# Antibody Fv Recognition of a Phenylacetic Acid Degradation-Like Protein

The target is a phenylacetic acid degradation-like protein from Actinomycetota.

Target sequence: MLSEPPAATGDGVHILNQLGYRDLVEDDERLVMEMDNRPDLTNVRGALQGGLLATLIDIAAGRLAGRHVGPGQDVTTADMTVHFLAPVVVGPARAEATILRAGRRLIVTSVDVTDVGRDRLAARSTLSFAVLDPR

Starting Fv, numbered sequentially along each chain: VH: EVQLVESGGGLVQPGGSLRLSCAASGFTDNYHWMHWVRQAPGKGLEWVARILPATGSTNYADSVKGRFTISADTSKNTAYLQMNSLRAEDTAVYYCARLGEEDPNGIKAYWGQGTLVTVSS VL: DIQMTQSPSSLSASVGDRVTITCRASQDISKSLAWYQQKPGKAPKLLIYSASYLASGVPSRFSGSGSGTDFTLTISSLQPEDFATYYCQQYFSLTYTFGQGTKVEIK

Predicted structure:
């Protein structure tokens, strides 16, 4: 996986841009971003689709991990474990990514997702990223 | 049913320390944030800090960062606010709160009745 | 960091009046705004969350609207129990902030 979502030129028609995520915090220690619990993103019970939560998690973690590599290097997702603890039914879904370990070849992150409207944890996850050297 | 009861308020001199407790009952899990909010006499509400007991994650208002520490003991269903280097402007009623409890009719917030902290010579 | 400014600071109204209170955020907070009511000597009570959703047990005469930076709380027909101080509160950032409050008094 790329460390960053594709940039939109012009109207922003890329599917990831259509999910409506937004950034709250970005620094070297953490990255916080969220997406709304829109009706077109929910299952039949009104909960945000788990795959979209996993997408939000991967984007947040990958962007943070990418800040910890050297010039010309990039990251790719090696694995992701997500524990869905509660549905996101009010939203927004807020992902907070943090660094667990930034090694030379492997970066490990944690991402917690809060259902902000319920003020509660909805998911916990851990991701590892392989560091890719320049071609 | 969620119930929150604060304790530990009192009179303390500037530079002193005090620990507030928020005893909670009716929690089904440790996955909801617990907040401290204060209100100086005759003034508005000021958010102080929050903790997520399940993960230990915390956030603090700039006015208290470095002086106050929020913690939780999940075995006692209790959150704490350790207040150090107290100043006169910390004088307030301190509330603990749970702001996003879901029920069949929407969202409900629960607040304790508050505990008074007075910082004066 | 996000400053919340309420207007007016106080107002006088009669039972039956329509009351409107505004709240302005110093930056875009989307719909991450709550309204609270507080009576003297009591803890605050949640009225509105996500800018426009009624909290559990809150009468339908209360409504909220807005998104971004400008938000409104409306009481369609003021009742005697509605004389109180009202606070907006943002929960968009990791550190929450309240507006300074609007006191609604009997005329």
């Amino acid at each position: 996986m790329l460390s960053e979502p594709p940039a939109a030129t012009g109207d922003g028609v890329h599917i990831l841009n259509q999910l409506g995520y937004r950034d709250l915090v970005e620094d070297d220690e953490r990255l916080v971003m969220e997406m709304d619990n829109r009706p077109d993103l929910t299952n039949v019970r009104g909960a945000l689709q788990g795959g979209l939560l996993a997408t939000l998690i991967d984007i947040a973690a990958g962007r943070l991990a990418g800040r910890h590599v050297g010039p010309g290097q990039d990251v790719t997702t090696a694995d992701m474990t997500v524990h869905f603890l509660a549905p996101v039914v009010v939203g927004p879904a807020r992902a907070e990514a943090t660094i667990l370990r930034a090694g030379r070849r492997l970066i490990v992150t944690s991402v917690d997702v809060t259902d902000v409207g319920r003020d509660r944890l909805a998911a916990r996850s851990t991701l590892s990223f392989a560091v890719l050297d320049p071609r | 049913e969620v119930q929150l009861v604060e304790s530990g308020g009192g009179l303390v001199q500037p530079g002193g320390s005090l620990r507030l407790s928020c005893a909670a009952s009716g929690f089904t899990d440790n996955y909801h944030w617990m907040h401290w909010v204060r209100q100086a006499p005759g003034k508005g509400l000021e958010w102080v800090a929050r903790i997520l007991p399940a993960t230990g994650s915390t956030n603090y208002a700039d006015s208290v960062k470095g002086r106050f520490t929020i913690s939780a003991d999940t075995s006692k269903n209790t959150a704490y606010l350790q207040m150090n280097s107290l100043r006169a402007e910390d004088t307030a009623v301190y509330y603990c709160a749970r702001l996003g409890e879901e029920d069949p009719n929407g969202i409900k917030a629960y607040w304790g009745q508050g505990t008074l902290v007075t910082v004066s010579s | 960091d996000i400053q919340m400014t309420q207007s007016p600071s106080s107002l006088s109204a009669s039972v039956g009046d329509r009351v409107t209170i505004t709240c302005r955020a110093s930056q875009d907070i989307s719909k991450s705004l709550a309204w609270y009511q507080q009576k003297p000597g009591k803890a605050p009570k949640l009225l509105i969350y996500s800018a426009s959703y009624l909290a559990s047990g809150v009468p339908s005469r209360f409504s909220g609207s807005g998104s971004g930076t400008d938000f409104t709380l409306t009481i369609s027909s003021l009742q005697p129990e509605d004389f109180a101080t009202y606070y907006c509160q943002q929960y968009f950032s990791l550190t929450y902030t309240f507006g300074q409050g609007t006191k609604v008094e009997i005329k």

All structures and binding effects described here are computed predictions, not measurements.

## Mutant 1

Heavy-chain Tyr31 to Leu with light-chain Ser32 to Tyr is predicted to weaken binding relative to the starting Fv, which remains the working design. Leu31 keeps the backbone hydrogen bond and packing with target Leu121 but exchanges target Leu85 for Arg120. Tyr32 adds hydrogen bonds to target Arg22 and Asp36. The lost hydrophobic contact may outweigh these, though either edit could be responsible.

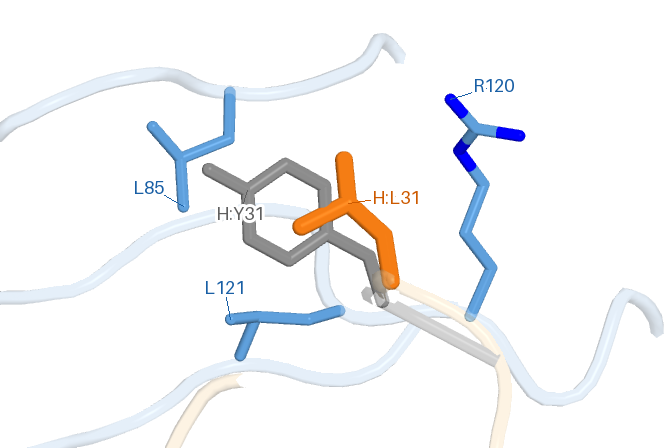
Heavy-chain Tyr31 to Leu, with the old side chain gray, the new one orange, and target Leu85, Arg120 and Leu121 blue. These views use one predicted model apiece and draw its polar contacts as dashes; some don't hold up in repeat predictions, and the text doesn't count them.

## Mutant 2

Heavy-chain Tyr31 to Asp with heavy-chain Leu99 to Glu is likely to be highly detrimental to binding. No reliable bound structure emerges. Plausibly, acids suit neither site: Tyr31 rests on two target leucines, and Leu99 borders the acidic target Asp119.

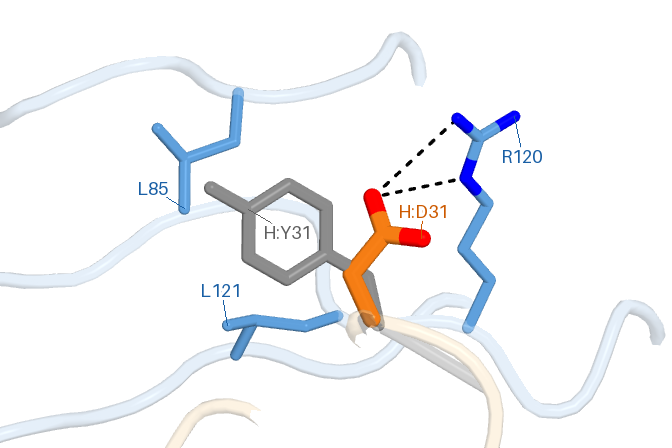
Heavy-chain Tyr31 to Asp, with target Leu85, Arg120 and Leu121.

## Mutant 3

With heavy-chain Gly100 to Glu and light-chain Ser30 to Gln, predicted binding stays about where it was, and neither edit is kept. Gln30 reaches target Arg22 to pack and hydrogen-bond where serine only grazed it. Glu100 finds no lasting partner, and heavy-chain Glu102 loses its salt bridge to target Arg118, so gains and losses may cancel.

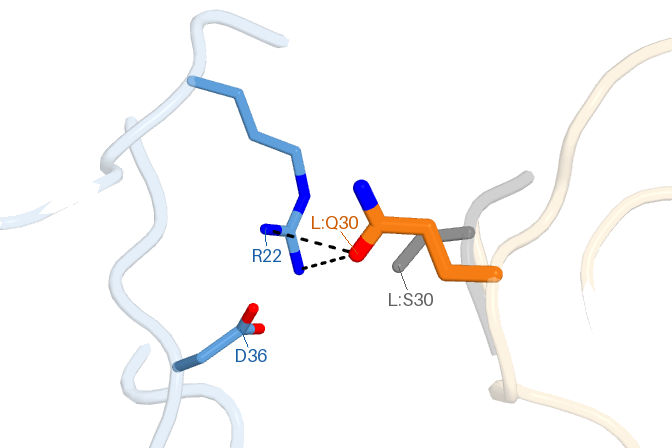
Light-chain Ser30 to Gln, with target Arg22 and Asp36.

## Mutant 4

In this model, heavy-chain Asp29 to Glu with heavy-chain Leu52 to Ile appears to leave the Fv far worse at binding. Position 29 still forms a salt bridge with target Arg120, and position 52 still packs against target Leu121. The contacts do not explain so large a loss.

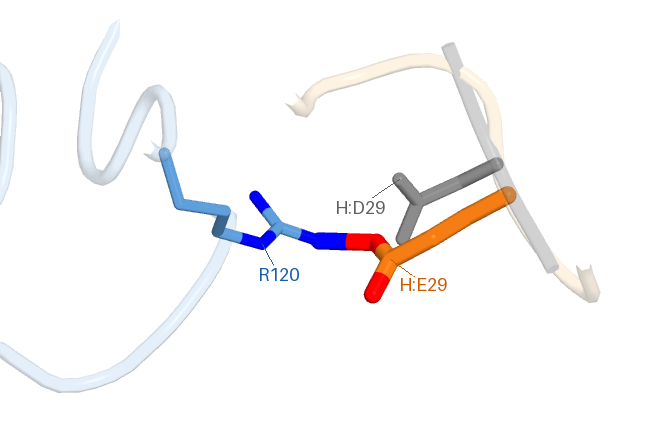
Heavy-chain Asp29 to Glu, with target Arg120.

## Mutant 5

Heavy-chain Asn59 to Lys with heavy-chain Glu102 to Arg is expected to render the Fv a much less potent binder. Lys59 brings a positive charge near target Arg30, where asparagine had no stable contact. Arg102 still lies against target Arg118, but like charges replace the salt bridge. Repulsion at one or both sites is the probable cause.

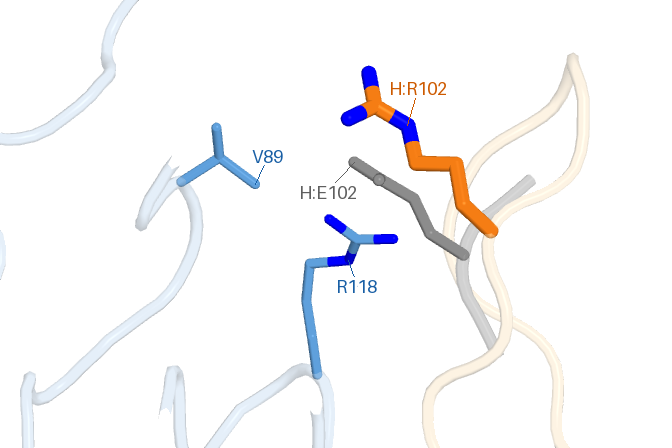
Heavy-chain Glu102 to Arg, with target Val89 and Arg118.

## Mutant 6

Heavy-chain Tyr31 to Asp with light-chain Phe92 to Tyr weakens predicted binding. Asp31 gives up packing on target Leu85 and Leu121 and pairs with target Arg120, while heavy-chain Asp29 loses that same partner. The salt bridge thus merely moves, apparently at the price of hydrophobic contact. Tyr92 shifts from target Leu24 to Arg22 and keeps its backbone hydrogen bond to target Arg94.

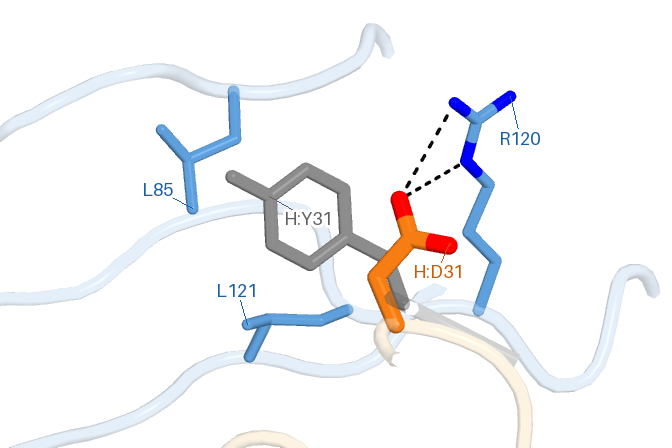
Heavy-chain Tyr31 to Asp, with target Leu85, Arg120 and Leu121.

## Mutant 7

Heavy-chain Leu52 to Phe with light-chain Tyr96 to Ile is likely to be severely detrimental to binding. The complex cannot be modelled with confidence. Originally, Leu52 packs against target Leu121, while Tyr96 only brushes target Asp119. Together with mutant 4, this hints that position 52 needs leucine's particular shape, although neither mutant isolates it.

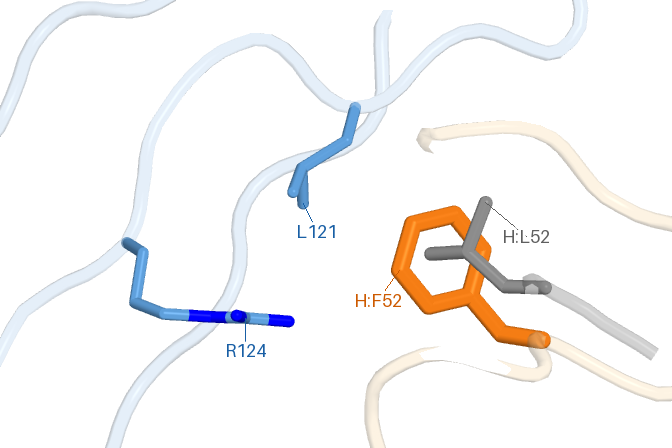
Heavy-chain Leu52 to Phe, with target Leu121 and Arg124.

## Mutant 8

With heavy-chain Leu99 to Pro and light-chain Ser32 to Thr, computed binding gets worse. Thr32 firms up serine's glancing contact with target Pro92, while Pro99, like leucine, stays at the fringe of target Asp119. These contacts show no clear penalty; proline may instead constrain the CDR-H3 backbone unfavorably.

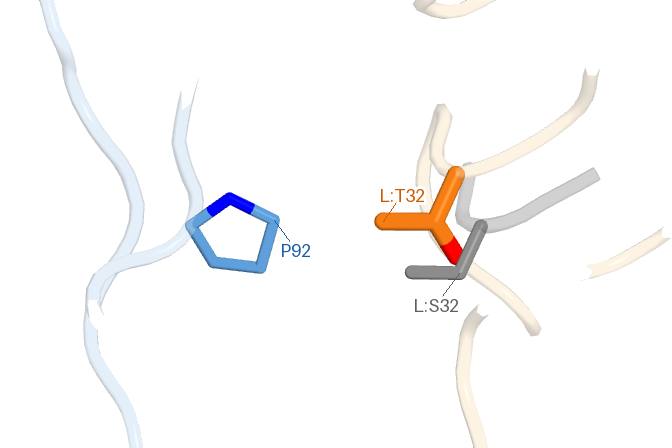
Light-chain Ser32 to Thr, with target Pro92.

## Mutant 9

In this model, heavy-chain Asp29 to Glu with light-chain Ser32 to Phe appears to leave the Fv worse at binding. Glu29 here loses the salt bridge to target Arg120. Phe32 lies against target Gly91 and Pro92, but its ring cannot hydrogen-bond to the polar groups nearby, and the extra packing seems insufficient compensation.

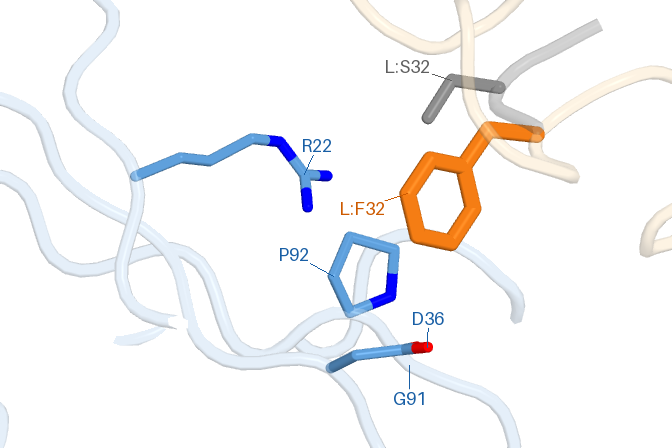
Light-chain Ser32 to Phe, with target Arg22, Asp36, Gly91 and Pro92.

## Mutant 10

Heavy-chain Asp29 to Tyr with heavy-chain Ile107 to Ser is predicted to render the Fv a less potent binder. Tyr29 forfeits the salt bridge to target Arg120, and Ser107 is too short to reproduce isoleucine's packing on target Arg118. Heavy-chain Glu102 also loses its bridge to Arg118. Loosening the hold on both arginines probably explains the decline.

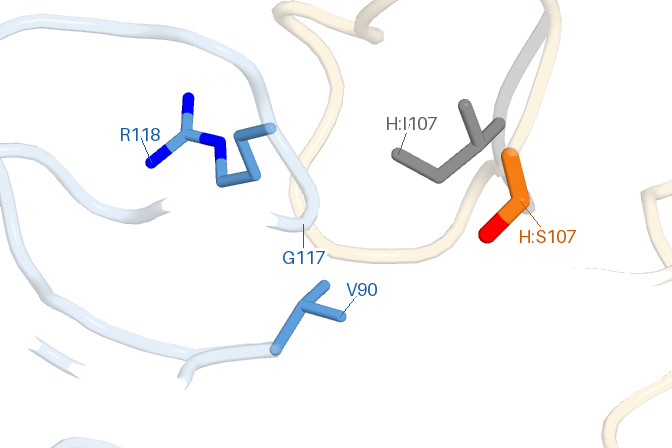
Heavy-chain Ile107 to Ser, with target Val90, Gly117 and Arg118.

## Mutant 11

Light-chain Ser30 to Asn with light-chain Tyr91 to Lys is predicted to improve binding, and both edits enter the working design. Asn30 packs against target Arg22 and hydrogen-bonds to target Asp36, beyond serine's reach. Lys91 loses tyrosine's packing on target Val116 but preserves the backbone hydrogen bond to target Arg94. The amide is the more obvious source of gain, though it is not tested alone.

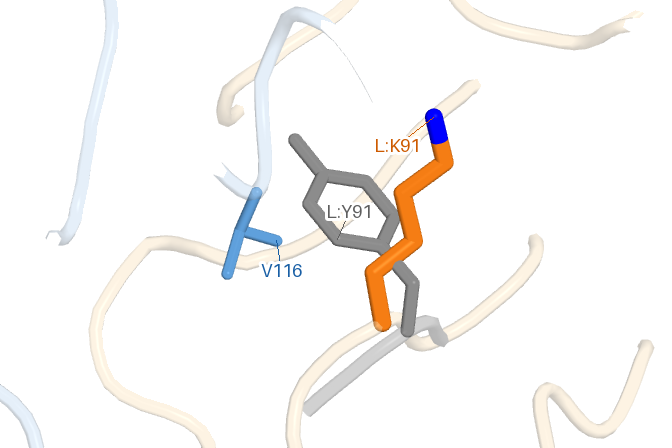
Light-chain Tyr91 to Lys, with target Val116.

## Mutant 12

Heavy-chain Glu101 to Asp with light-chain Ser32 to Gln is likely to be beneficial for binding, and both are carried forward. Neither acid at 101 holds a stable target contact. Gln32 packs on target Pro92, as Tyr, Thr and Phe did, but also hydrogen-bonds to target Glu34 and Arg94. An amide both donates and accepts hydrogen bonds, which may suit these oppositely charged partners.

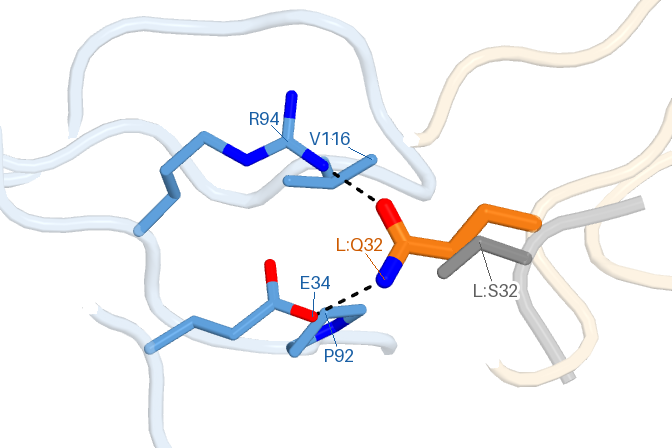
Light-chain Ser32 to Gln, with target Glu34, Pro92, Arg94 and Val116.

## Mutant 13

With heavy-chain Leu99 to Asn and light-chain Tyr96 to Pro, predicted binding gets better, and this becomes the working design. Asn99 replaces leucine's packing against target Arg118 and Asp119 with a hydrogen bond to the Arg118 backbone. Pro96 gives up only marginal contacts. A neutral polar group may fit position 99 better than Leu, Glu or Pro, but Pro96 could also contribute through loop shape.

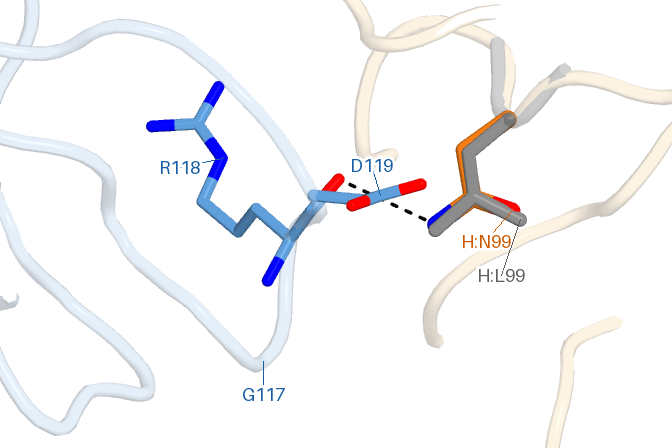
Heavy-chain Leu99 to Asn, with target Gly117, Arg118 and Asp119.

## Mutant 14

In this model, heavy-chain Ser57 to Tyr with light-chain Asn30 to Ser appears to leave the Fv much worse at binding. Tyr57 gains packing on target Glu96 and Asp112 and a hydrogen bond to the latter, while heavy-chain Thr55 loses target Leu121. Ser30 surrenders hydrogen bonds to target Arg22 and Asp36. This supports a role for Asn30, although the bulky tyrosine may share the blame.

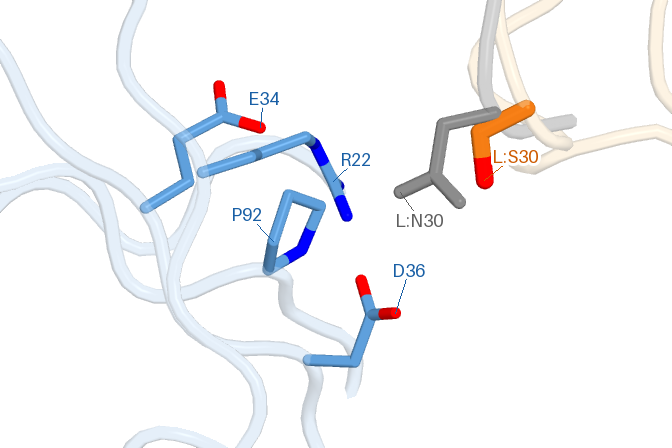
Light-chain Asn30 to Ser, with target Arg22, Glu34, Asp36 and Pro92.

## Mutant 15

Light-chain Lys91 to Tyr with light-chain Phe92 to Met is expected to render the Fv neither more nor less potent, so the working design stands. Tyr91 regains target Val116, and position 92 moves from target Arg22 to Leu24. Heavy-chain Asp101 takes over the bridge to target Arg118 from Glu102. Both edited positions keep their backbone hydrogen bonds to target Arg94, which may explain the tolerance.

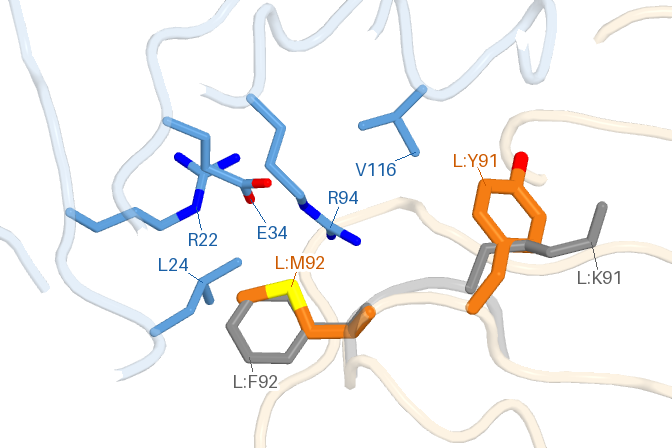
Light-chain Phe92 to Met and Lys91 to Tyr, with target Arg22, Leu24, Glu34, Arg94 and Val116.

## Mutant 16

Heavy-chain Trp33 to Leu with light-chain Ser93 to Phe is predicted to weaken binding. Leu33 retains packing and a backbone hydrogen bond with target Asp119 but, lacking the indole NH, loses the hydrogen bond to target Thr114. Phe93, like serine, makes only glancing contact, so the missing tryptophan is the likelier cause.

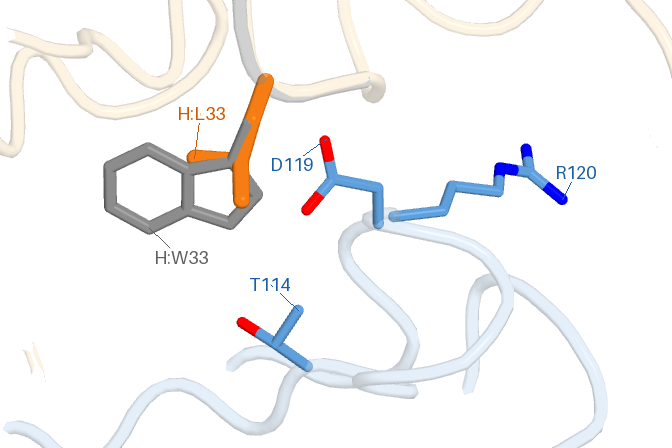
Heavy-chain Trp33 to Leu, with target Thr114, Asp119 and Arg120.

## What the target wants

The best design is mutant 13, predicted to bind far better than the starting Fv, with a confidently modelled interface. It carries heavy-chain Asn99 and Asp101 and light-chain Asn30, Gln32, Lys91 and Pro96.

Final sequence: VH: EVQLVESGGGLVQPGGSLRLSCAASGFTDNYHWMHWVRQAPGKGLEWVARILPATGSTNYADSVKGRFTISADTSKNTAYLQMNSLRAEDTAVYYCARNGDEDPNGIKAYWGQGTLVTVSS VL: DIQMTQSPSSLSASVGDRVTITCRASQDINKQLAWYQQKPGKAPKLLIYSASYLASGVPSRFSGSGSGTDFTLTISSLQPEDFATYYCQQKFSLTPTFGQGTKVEIK

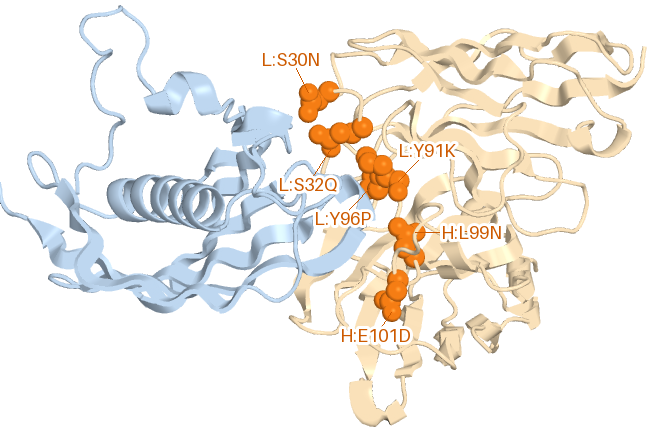
The final complex, with the target pale blue, the Fv pale orange and side chains that differ from the start as orange spheres.

The predictions favor a heavy chain that grips the target from Arg118 to Leu121. Tyr31 and Trp33 supply backbone hydrogen bonds and aromatic packing, His35 hydrogen-bonds to target Asp119, and Leu52 covers target Leu121. Target Arg118 is best met with a neutral amide at heavy-chain 99, an acid nearby and hydrophobic packing from heavy-chain Ile107.

On the light chain, the predictions favor amides at 30 and 32, each linking a target arginine and a target acid: Arg22 with Asp36, and Arg94 with Glu34. Light-chain 91 and 92 bond to target Arg94 through their backbones and allow some side-chain variety.

The predictions disfavor new positive charges beside target Arg30 or Arg118, aromatic bulk at light-chain 32, and replacement of heavy-chain Asp29, Tyr31, Trp33 or Leu52. Because every mutant pairs two edits, each single-position preference remains an inference.